Nanobody mutants against a DUF2237 domain-containing protein

Target, a DUF2237 domain-containing protein: MSDDHDDRNVRGEPLSPCCSEPPTGYLRDGCCRHVEEDLGRHEVCAVVTQEFLEYSREQGNDLVTPRPELEFPGLHPGDRWCLCIGRWLEAKEEGVAPPVDLSATNEAVLETVEMETLEAYAAED

Starting nanobody, numbered sequentially along its chain: QLQLVESGGGLVQAGGSMRLSCAASRNIDNYAMGWHRQAPGKQRELVAKIFFGVTDYADSVKGRFTISRDNTKNTVYLQMNSLKVEDTAVYYCAAADPPPILFYWGQGTQVTVSS

Predicted structure:
């Protein structure tokens, strides 16, 4: 069965991994878990785009530059990553939110973002 | 490094209200912010957190406490209403940047709720 974490996705199913290699998530276990200590709520599994990465960097969220001391490899377009809910919403306001992998996005996001909105950004298989 | 200084604590009667402030030594636009508390003999626990308008609260304070931030003043607030004796604790401001996160903690401010 799953480890000690029983997170579910926005569809009410067991949460799928977002990216295991390199491992994303607040716990670096590949999953966008809801973790009490995670002040940023890294709960949206996004398929990052060039436009999002450039915009987010301009807003002070540099996801491109590697930070080996933080075990962060730097992202390229097409990579899957657990984003803070607030950063995804910031990008949406500006029309550059990346697609979302619904199977890997935490159901806790529904407290803030309606399912209809998430479905409009669902990543294609 | 980022320094956080809490203020606004003190003595208040049950049913009363109090507002805590946390002043940051630099711009906090890119920091997730939170309030934690520690009652005597208990573990430190999350009270509230906020990042880009996205909030969360401990169940014990939902509907009574409100976290907010004013980024132009590099300040985070905790509005506490309908205070109860069990809210008595040292309240700490916290800030975090992207994972794996370095947490920055203030020194705390005492809140004492008397019956």
């Amino acid at each position: 069965m799953s480890d000690d974490h029983d997170d579910r996705n926005v569809r009410g199913e067991p949460l799928s991994p977002c990216c295991s290699e390199p491992p994303t998530g607040y716990l670096r276990d590949g999953c966008c878990r809801h973790v009490e200590e995670d002040l940023g709520r890294h709960e949206v599994c996004a398929v990052v785009t060039q436009e999002f990465l450039e915009y987010s960097r301009e807003q002070g969220n540099d996801l491109v530059t590697p930070r080996p001391e933080l075990e962060f490899p730097g992202l390229h377009p097409g990579d899957r990553w657990c984003l803070c809910i607030g950063r995804w919403l910031e990008a949406k306001e500006e029309g550059v939110a990346p697609p979302v992998d619904l199977s890997a996005t935490n159901e806790a996001v529904l407290e803030t973002v309606e399912m209809e909105t998430l479905e409009a950004y669902a990543a294609e298989d | 490094q980022l320094q956080l200084v809490e203020s606004g604590g003190g003595l208040v009667q049950a049913g009363g209200s109090m507002r805590l402030s946390c002043a940051a030594s630099r711009n906090i636009d890119n920091y997730a912010m939170g309030w934690h508390r520690q009652a005597p003999g208990k573990q430190r626990e999350l009270v509230a957190k906020i990042f880009f308008g996205v909030t969360d609260y401990a169940d014990s304070v939902k509907g009574r406490f409100t976290i907010s931030r004013d980024n132009t003043k590099n300040t985070v607030y905790l509005q506490m209403n309908s205070l109860k004796v069990e809210d008595t604790a040292v309240y700490y401001c916290a800030a975090a940047d992207p994972p794996p996160i370095l947490f920055y903690w203030g020194q705390g401010t005492q809140v004492t709720v008397s019956s």

All structures and binding outcomes here were computed, and none was measured.

The first mutant paired K49I in CDR2 with P100L in CDR3, and predicted affinity fell far below that of the starting nanobody, the initial reference. Binder K49 had hydrogen-bonded to the backbone of target V35, E36 and D38 while lying against L39 and R41, and binder P100 had touched target L70. The mutant could not be placed reliably, so neither swap could be singled out.

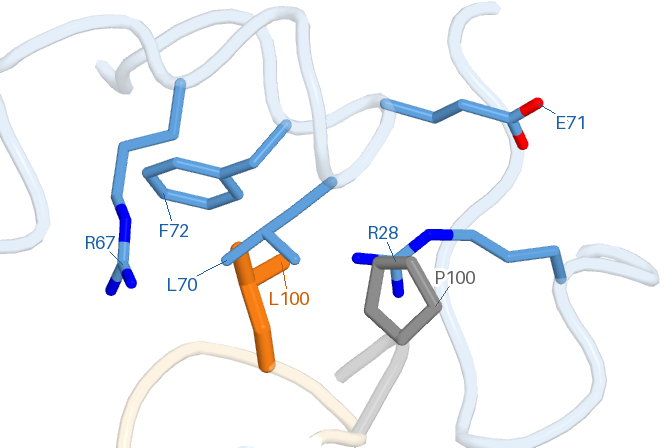
P100L overlaid on the earlier pose near target R28, R67, L70, E71 and F72, with the old side chain gray, the new one orange and target residues blue. Here and below, any dashes link polar atoms that lie close in one sampled model; the text counts only contacts that most of the models share.

A32E in CDR1 with F52Y in CDR2 was predicted to diminish binding greatly. Binder A32 had rested on target L39, and binder F52 on target G86, R87 and E90. No dependable pose emerged, though a glutamate beside a hydrophobic leucine in an acidic loop was a plausible liability.

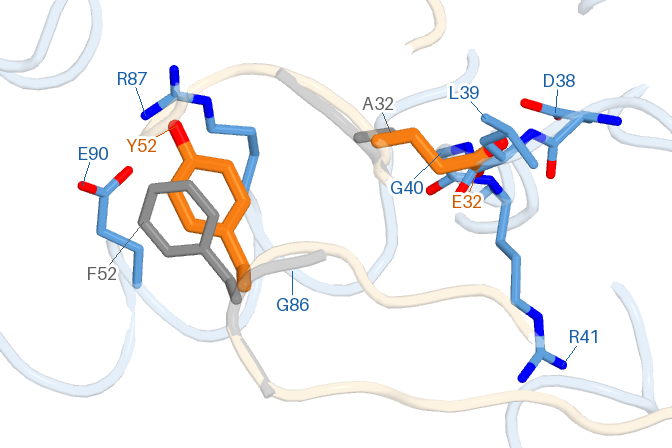
A32E and F52Y overlaid on the earlier pose, with target D38, L39, G86, R87 and E90.

With D29R in CDR1, predicted affinity rose. The aspartate had made no lasting contact, whereas the arginine hydrogen-bonded to the side chain and backbone of target Q59 and formed a salt bridge with target E90. These gains apparently outweighed the nearby positive charge of target R87. This mutant became the reference.

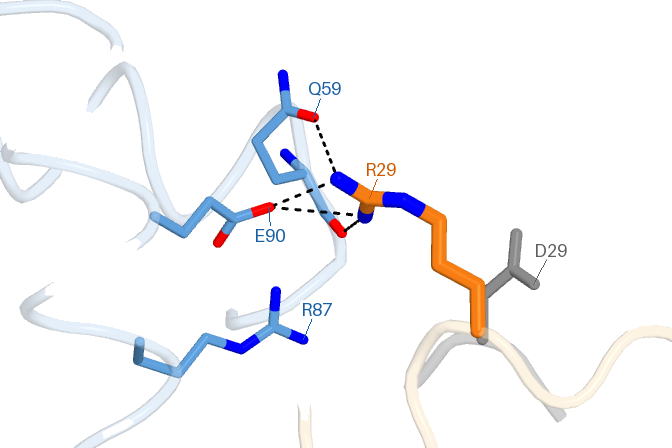
D29R with target Q59, R87 and E90.

The CDR3 swap A96L decreased predicted affinity and was dropped. Both side chains touched target L39, but the mutant lost a hydrogen bond that the reference made between binder D56 and target H34. The extra bulk may have shifted the fit without reaching any new partner.

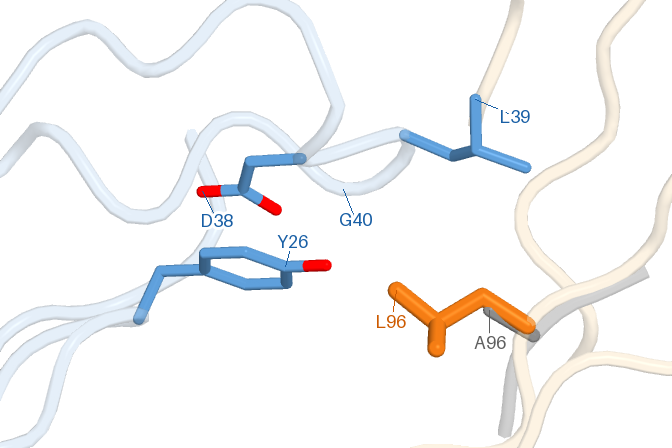
A96L with target Y26, D38, L39 and G40.

K49T was tried alone, and predicted affinity fell sharply. Threonine still touched target L39 but lost the contact with R41 and the bonds to the V35, E36 and D38 backbone. Hydrogen bonds from the binder T55 backbone to target R41 and from binder D56 to target H34 also disappeared. Threonine was probably too short to replace lysine's charged tip among the loop's carbonyls, and K49 stayed.

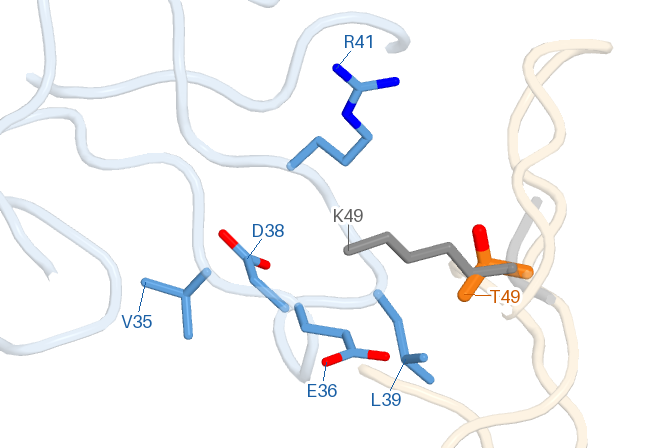
K49T with target V35, E36, D38, L39 and R41.

Combining K49M and F52V in CDR2 brought a large decrease in predicted affinity. Methionine preserved the packing against target L39 and R41 but not the backbone hydrogen bonds, while valine touched target G86 and E90 but missed R87. Binder R29, T55 and D56 also lost hydrogen bonds, and a new salt bridge from binder D56 to target R41 evidently did not compensate. Neither swap was kept.

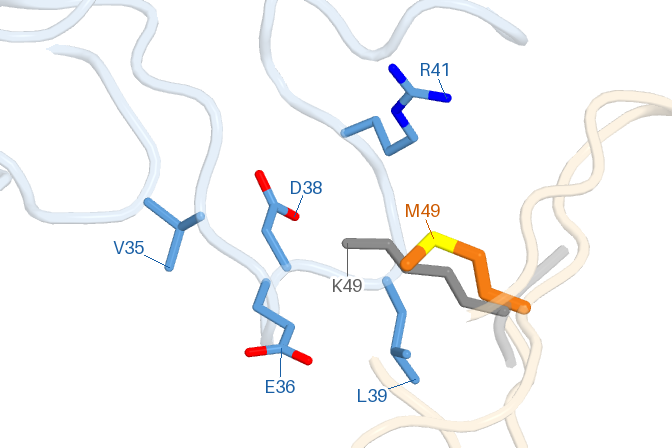
K49M with target V35, E36, D38, L39 and R41.

K49R with P100T left predicted affinity about the same, and the reference stood. Arginine retained lysine's contacts and added a hydrogen bond to target H34, though it lay near the like-charged target R41. Threonine reached target L70, which the proline did not steadily touch in this reference. The binder L46 backbone gained a bond to target E36, while binder T55 and D56 lost theirs. Position 49 thus seemed to accept another long, positive hydrogen-bond donor.

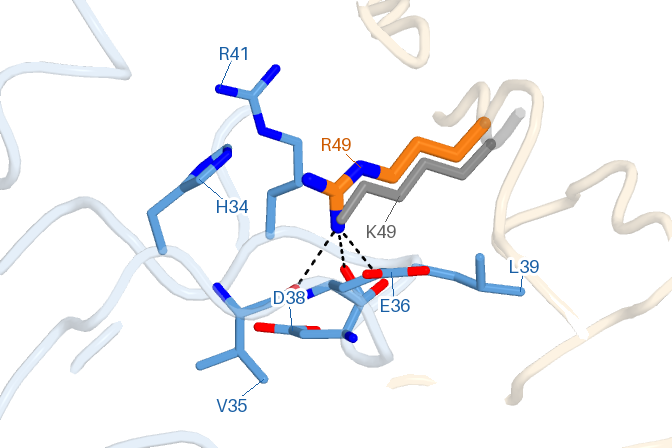
K49R with target H34, V35, E36, D38, L39 and R41.

When V54Y in CDR2 accompanied P99E in CDR3, predicted affinity fell. Tyrosine kept target T112 but traded I85 for G86 and L89. Glutamate, replacing a proline with no stable partner, formed a salt bridge with target R28, hydrogen-bonded to W81 and touched L63 and F72. Although CDR3 also gained contacts with target H42, binder K49 lost its bond to target V35, binder T55 its bond to target R41, and binder F52 its contact with target G86. The new interactions may have displaced more valuable ones, and the pair was set aside.

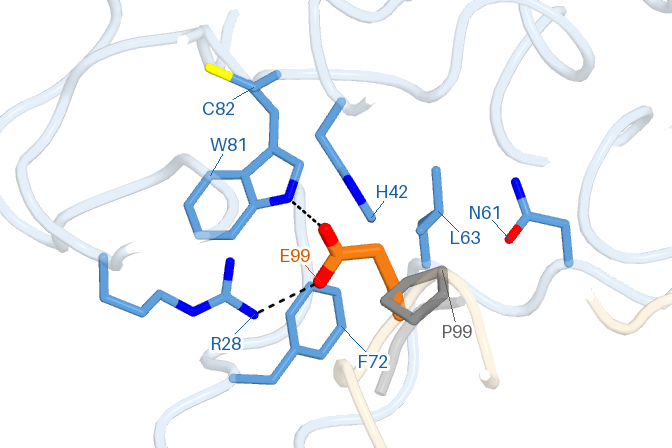
P99E with target R28, H42, L63, F72 and W81.

On its own, F52Y was predicted to diminish binding severely. Tyrosine stayed against target G86 and E90 and hydrogen-bonded to R87 and E90, so the contacts did not readily explain the result. Losing the ring's packing against target R87, or partly burying a hydroxyl, may have cost more than those bonds returned. The reference kept F52.

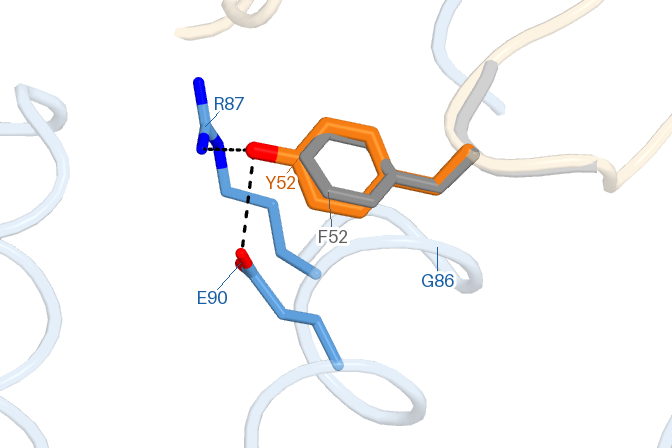
F52Y with target G86, R87 and E90.

A mutant carrying V54I and P100V showed essentially unchanged predicted affinity and was not adopted. Isoleucine met target I85 and T112 as valine had, and binder V100 reached target R67, L70 and F72. The binder P98 backbone gained a hydrogen bond to target H42 while binder D56 lost its bond to target H34, so gains and losses may have cancelled.

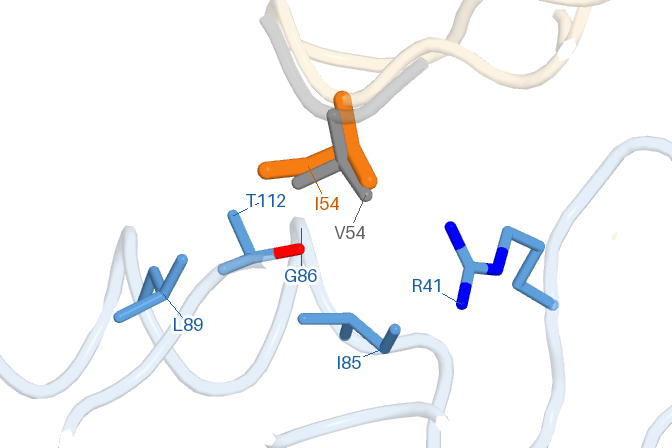
V54I with target R41, I85, G86, L89 and T112.

After the single swap A32Q, predicted affinity decreased steeply. Glutamine kept the contact with target L39, touched G40 and bonded to its backbone, but binder P98 came away from target C84. As with the earlier glutamate, the longer side chain may have lacked room. Alanine was retained.

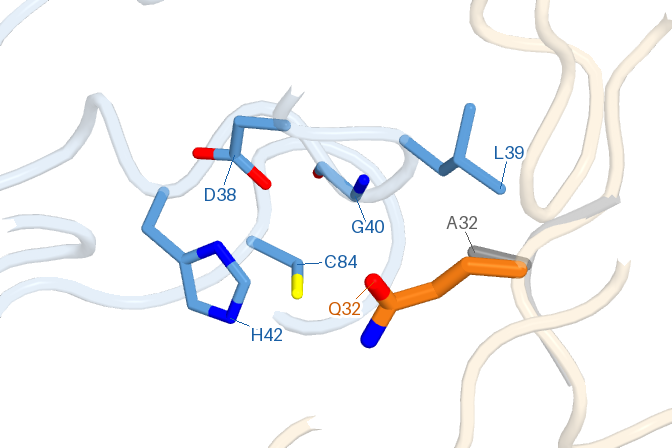
A32Q with target D38, L39, G40, H42 and C84.

G34E in CDR1 and P98K in CDR3 together caused a large fall in predicted affinity and were discarded. Binder G34 had only grazed target L39, and binder P98 had sat against target C84. Both swaps put charge at previously nonpolar contacts, but without a trustworthy pose the cause remained uncertain.

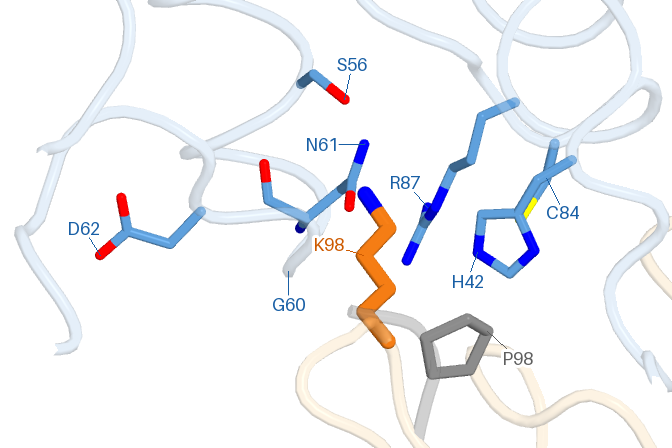
P98K overlaid on the earlier pose, with target H42, N61, D62, C84 and R87.

D56N in CDR2 made no appreciable difference to predicted affinity. Asparagine stayed against target R41 and replaced a like-charge approach to target E111 with a hydrogen bond, but gave up the bond to target H34. The exchange appeared roughly even, and D56 remained.

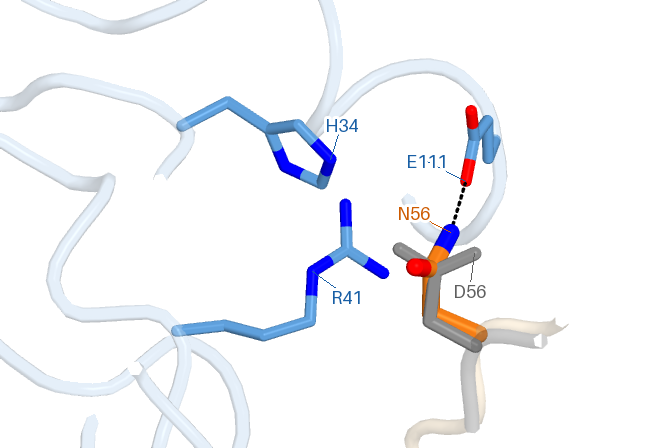
D56N with target H34, R41 and E111.

With G34K alone, predicted affinity fell drastically, and glycine was kept. No reliable complex was obtained. Together with the glutamate mutant, this suggested that the position beside target L39 could not house a long side chain of either charge, though an effect on the nanobody's own fold was also possible.

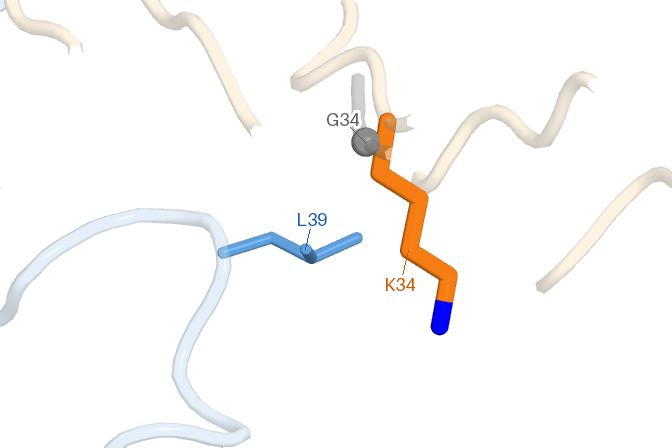
G34K with target L39.

R29L was predicted to diminish binding. Leucine, like the original aspartate, found no consistent partner, and the hydrogen bonds to target Q59 and salt bridge to target E90 were gone. Arginine's advantage therefore seemed to come from its reach and charged end group, and it stayed in the reference.

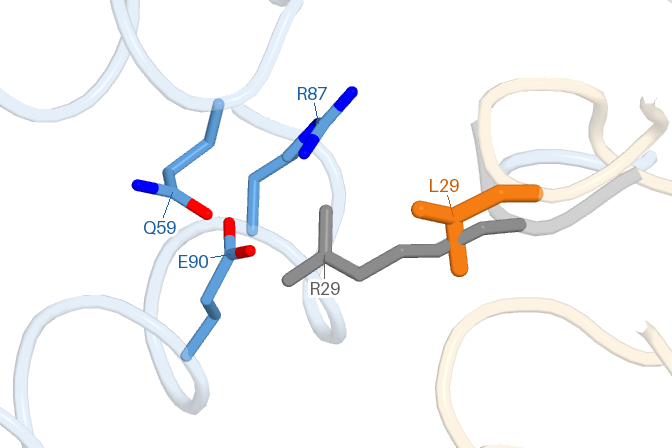
R29L with target Q59, R87 and E90.

Pairing N30Q in CDR1 with F52N decreased predicted affinity greatly. Binder N30 had hydrogen-bonded to target R87 and the Q59 backbone, whereas glutamine merely brushed target G60 and R87. Binder N52 retained only target G86, and binder R29 lost its bonds to target Q59. The whole patch seemed to loosen, with neither swap's share isolated, and both were dropped.

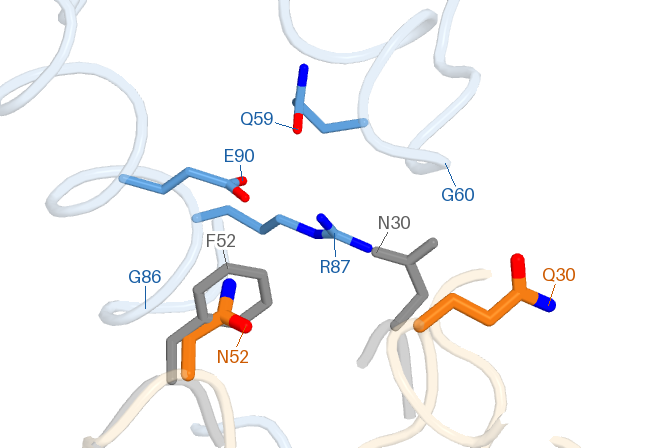
N30Q and F52N with target Q59, G60, G86, R87 and E90.

The adjacent CDR3 swaps P99L and P100I were predicted to boost binding. Neither proline had held a steady contact in the reference, but leucine now lay against target N61 and isoleucine against target R67 and L70. The binder P98 backbone also gained a hydrogen bond to target H42. Larger hydrophobic side chains on a freer backbone probably let CDR3 settle without disturbing other contacts. Neither swap could be credited alone, and both entered the new reference.

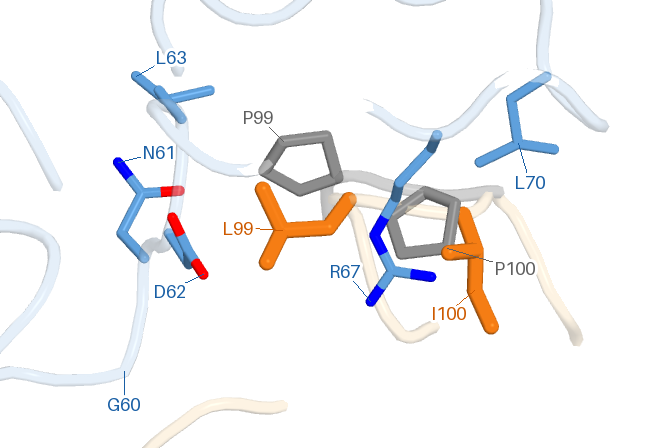
P99L and P100I with target N61, L63, R67 and L70.

For K49F with F52P, predicted affinity fell far below that reference, and neither was carried forward. The pose was too uncertain to interpret. Chemically, phenylalanine could not supply lysine's hydrogen bonds to the target backbone, and proline offered no aromatic face to target G86, R87 and E90.

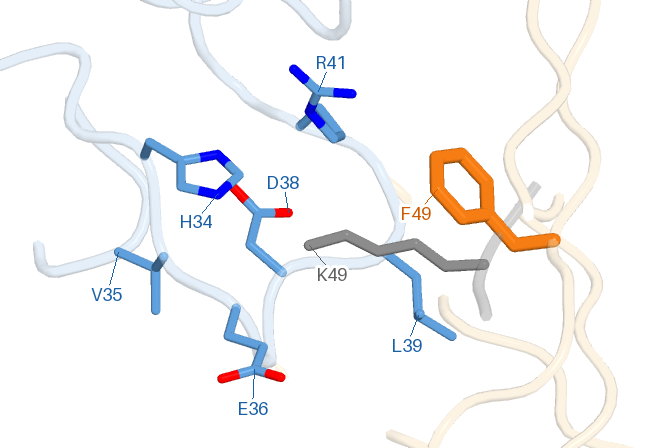
K49F with target H34, V35, E36, D38, L39 and R41.

R29L combined with K49V was predicted to diminish binding heavily, leaving the reference unchanged. No credible placement was found. The likely cost was the loss of polar links from binder R29 to target Q59 and E90, and from binder K49 to the target's acidic loop.

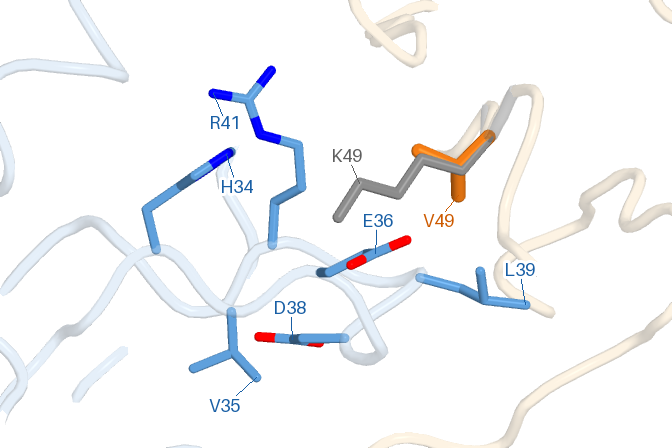
K49V overlaid on the earlier pose, with target V35, E36, D38, L39 and R41.

The best design overall carried D29R, P99L and P100I, with a confidently modelled interface and predicted affinity far above the start.

Its sequence: QLQLVESGGGLVQAGGSMRLSCAASRNIRNYAMGWHRQAPGKQRELVAKIFFGVTDYADSVKGRFTISRDNTKNTVYLQMNSLKVEDTAVYYCAAADPLIILFYWGQGTQVTVSS

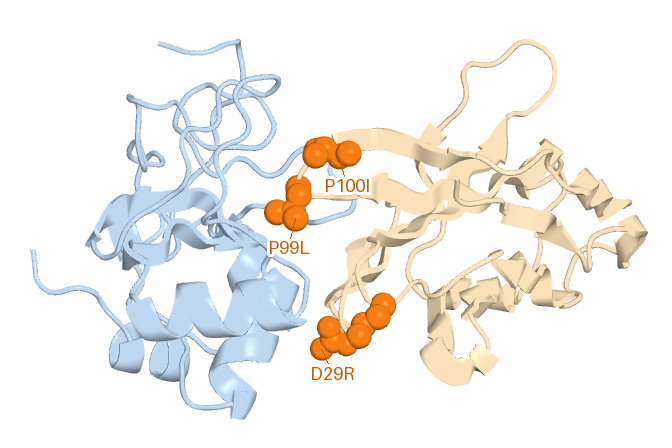
The whole final complex, with the target pale blue, the binder pale orange and the side chains changed by D29R, P99L and P100I as orange spheres.

The predictions favored a long, positive hydrogen-bond donor at binder position 49, lysine or apparently arginine, facing the backbone of target V35, E36 and D38. Around target L39 they favored small residues, binder A32, G34 and A96. Against the target helix bearing G86, R87 and E90 they preferred phenylalanine at binder position 52, with arginine at 29 linking target E90 and Q59, and binder N30 bonding alongside. In CDR3, hydrophobic L99 and I100 were favored as a pair against target N61, R67 and L70, while binder positions 54 and 56 appeared to tolerate conservative swaps.

The predictions argued against short or nonpolar side chains at binder position 49, added bulk or charge beside target L39, and even an extra hydroxyl on binder F52. New hydrogen bonds alone did not guarantee higher predicted affinity, and the favored swaps added contacts from idle positions while leaving the central ones intact.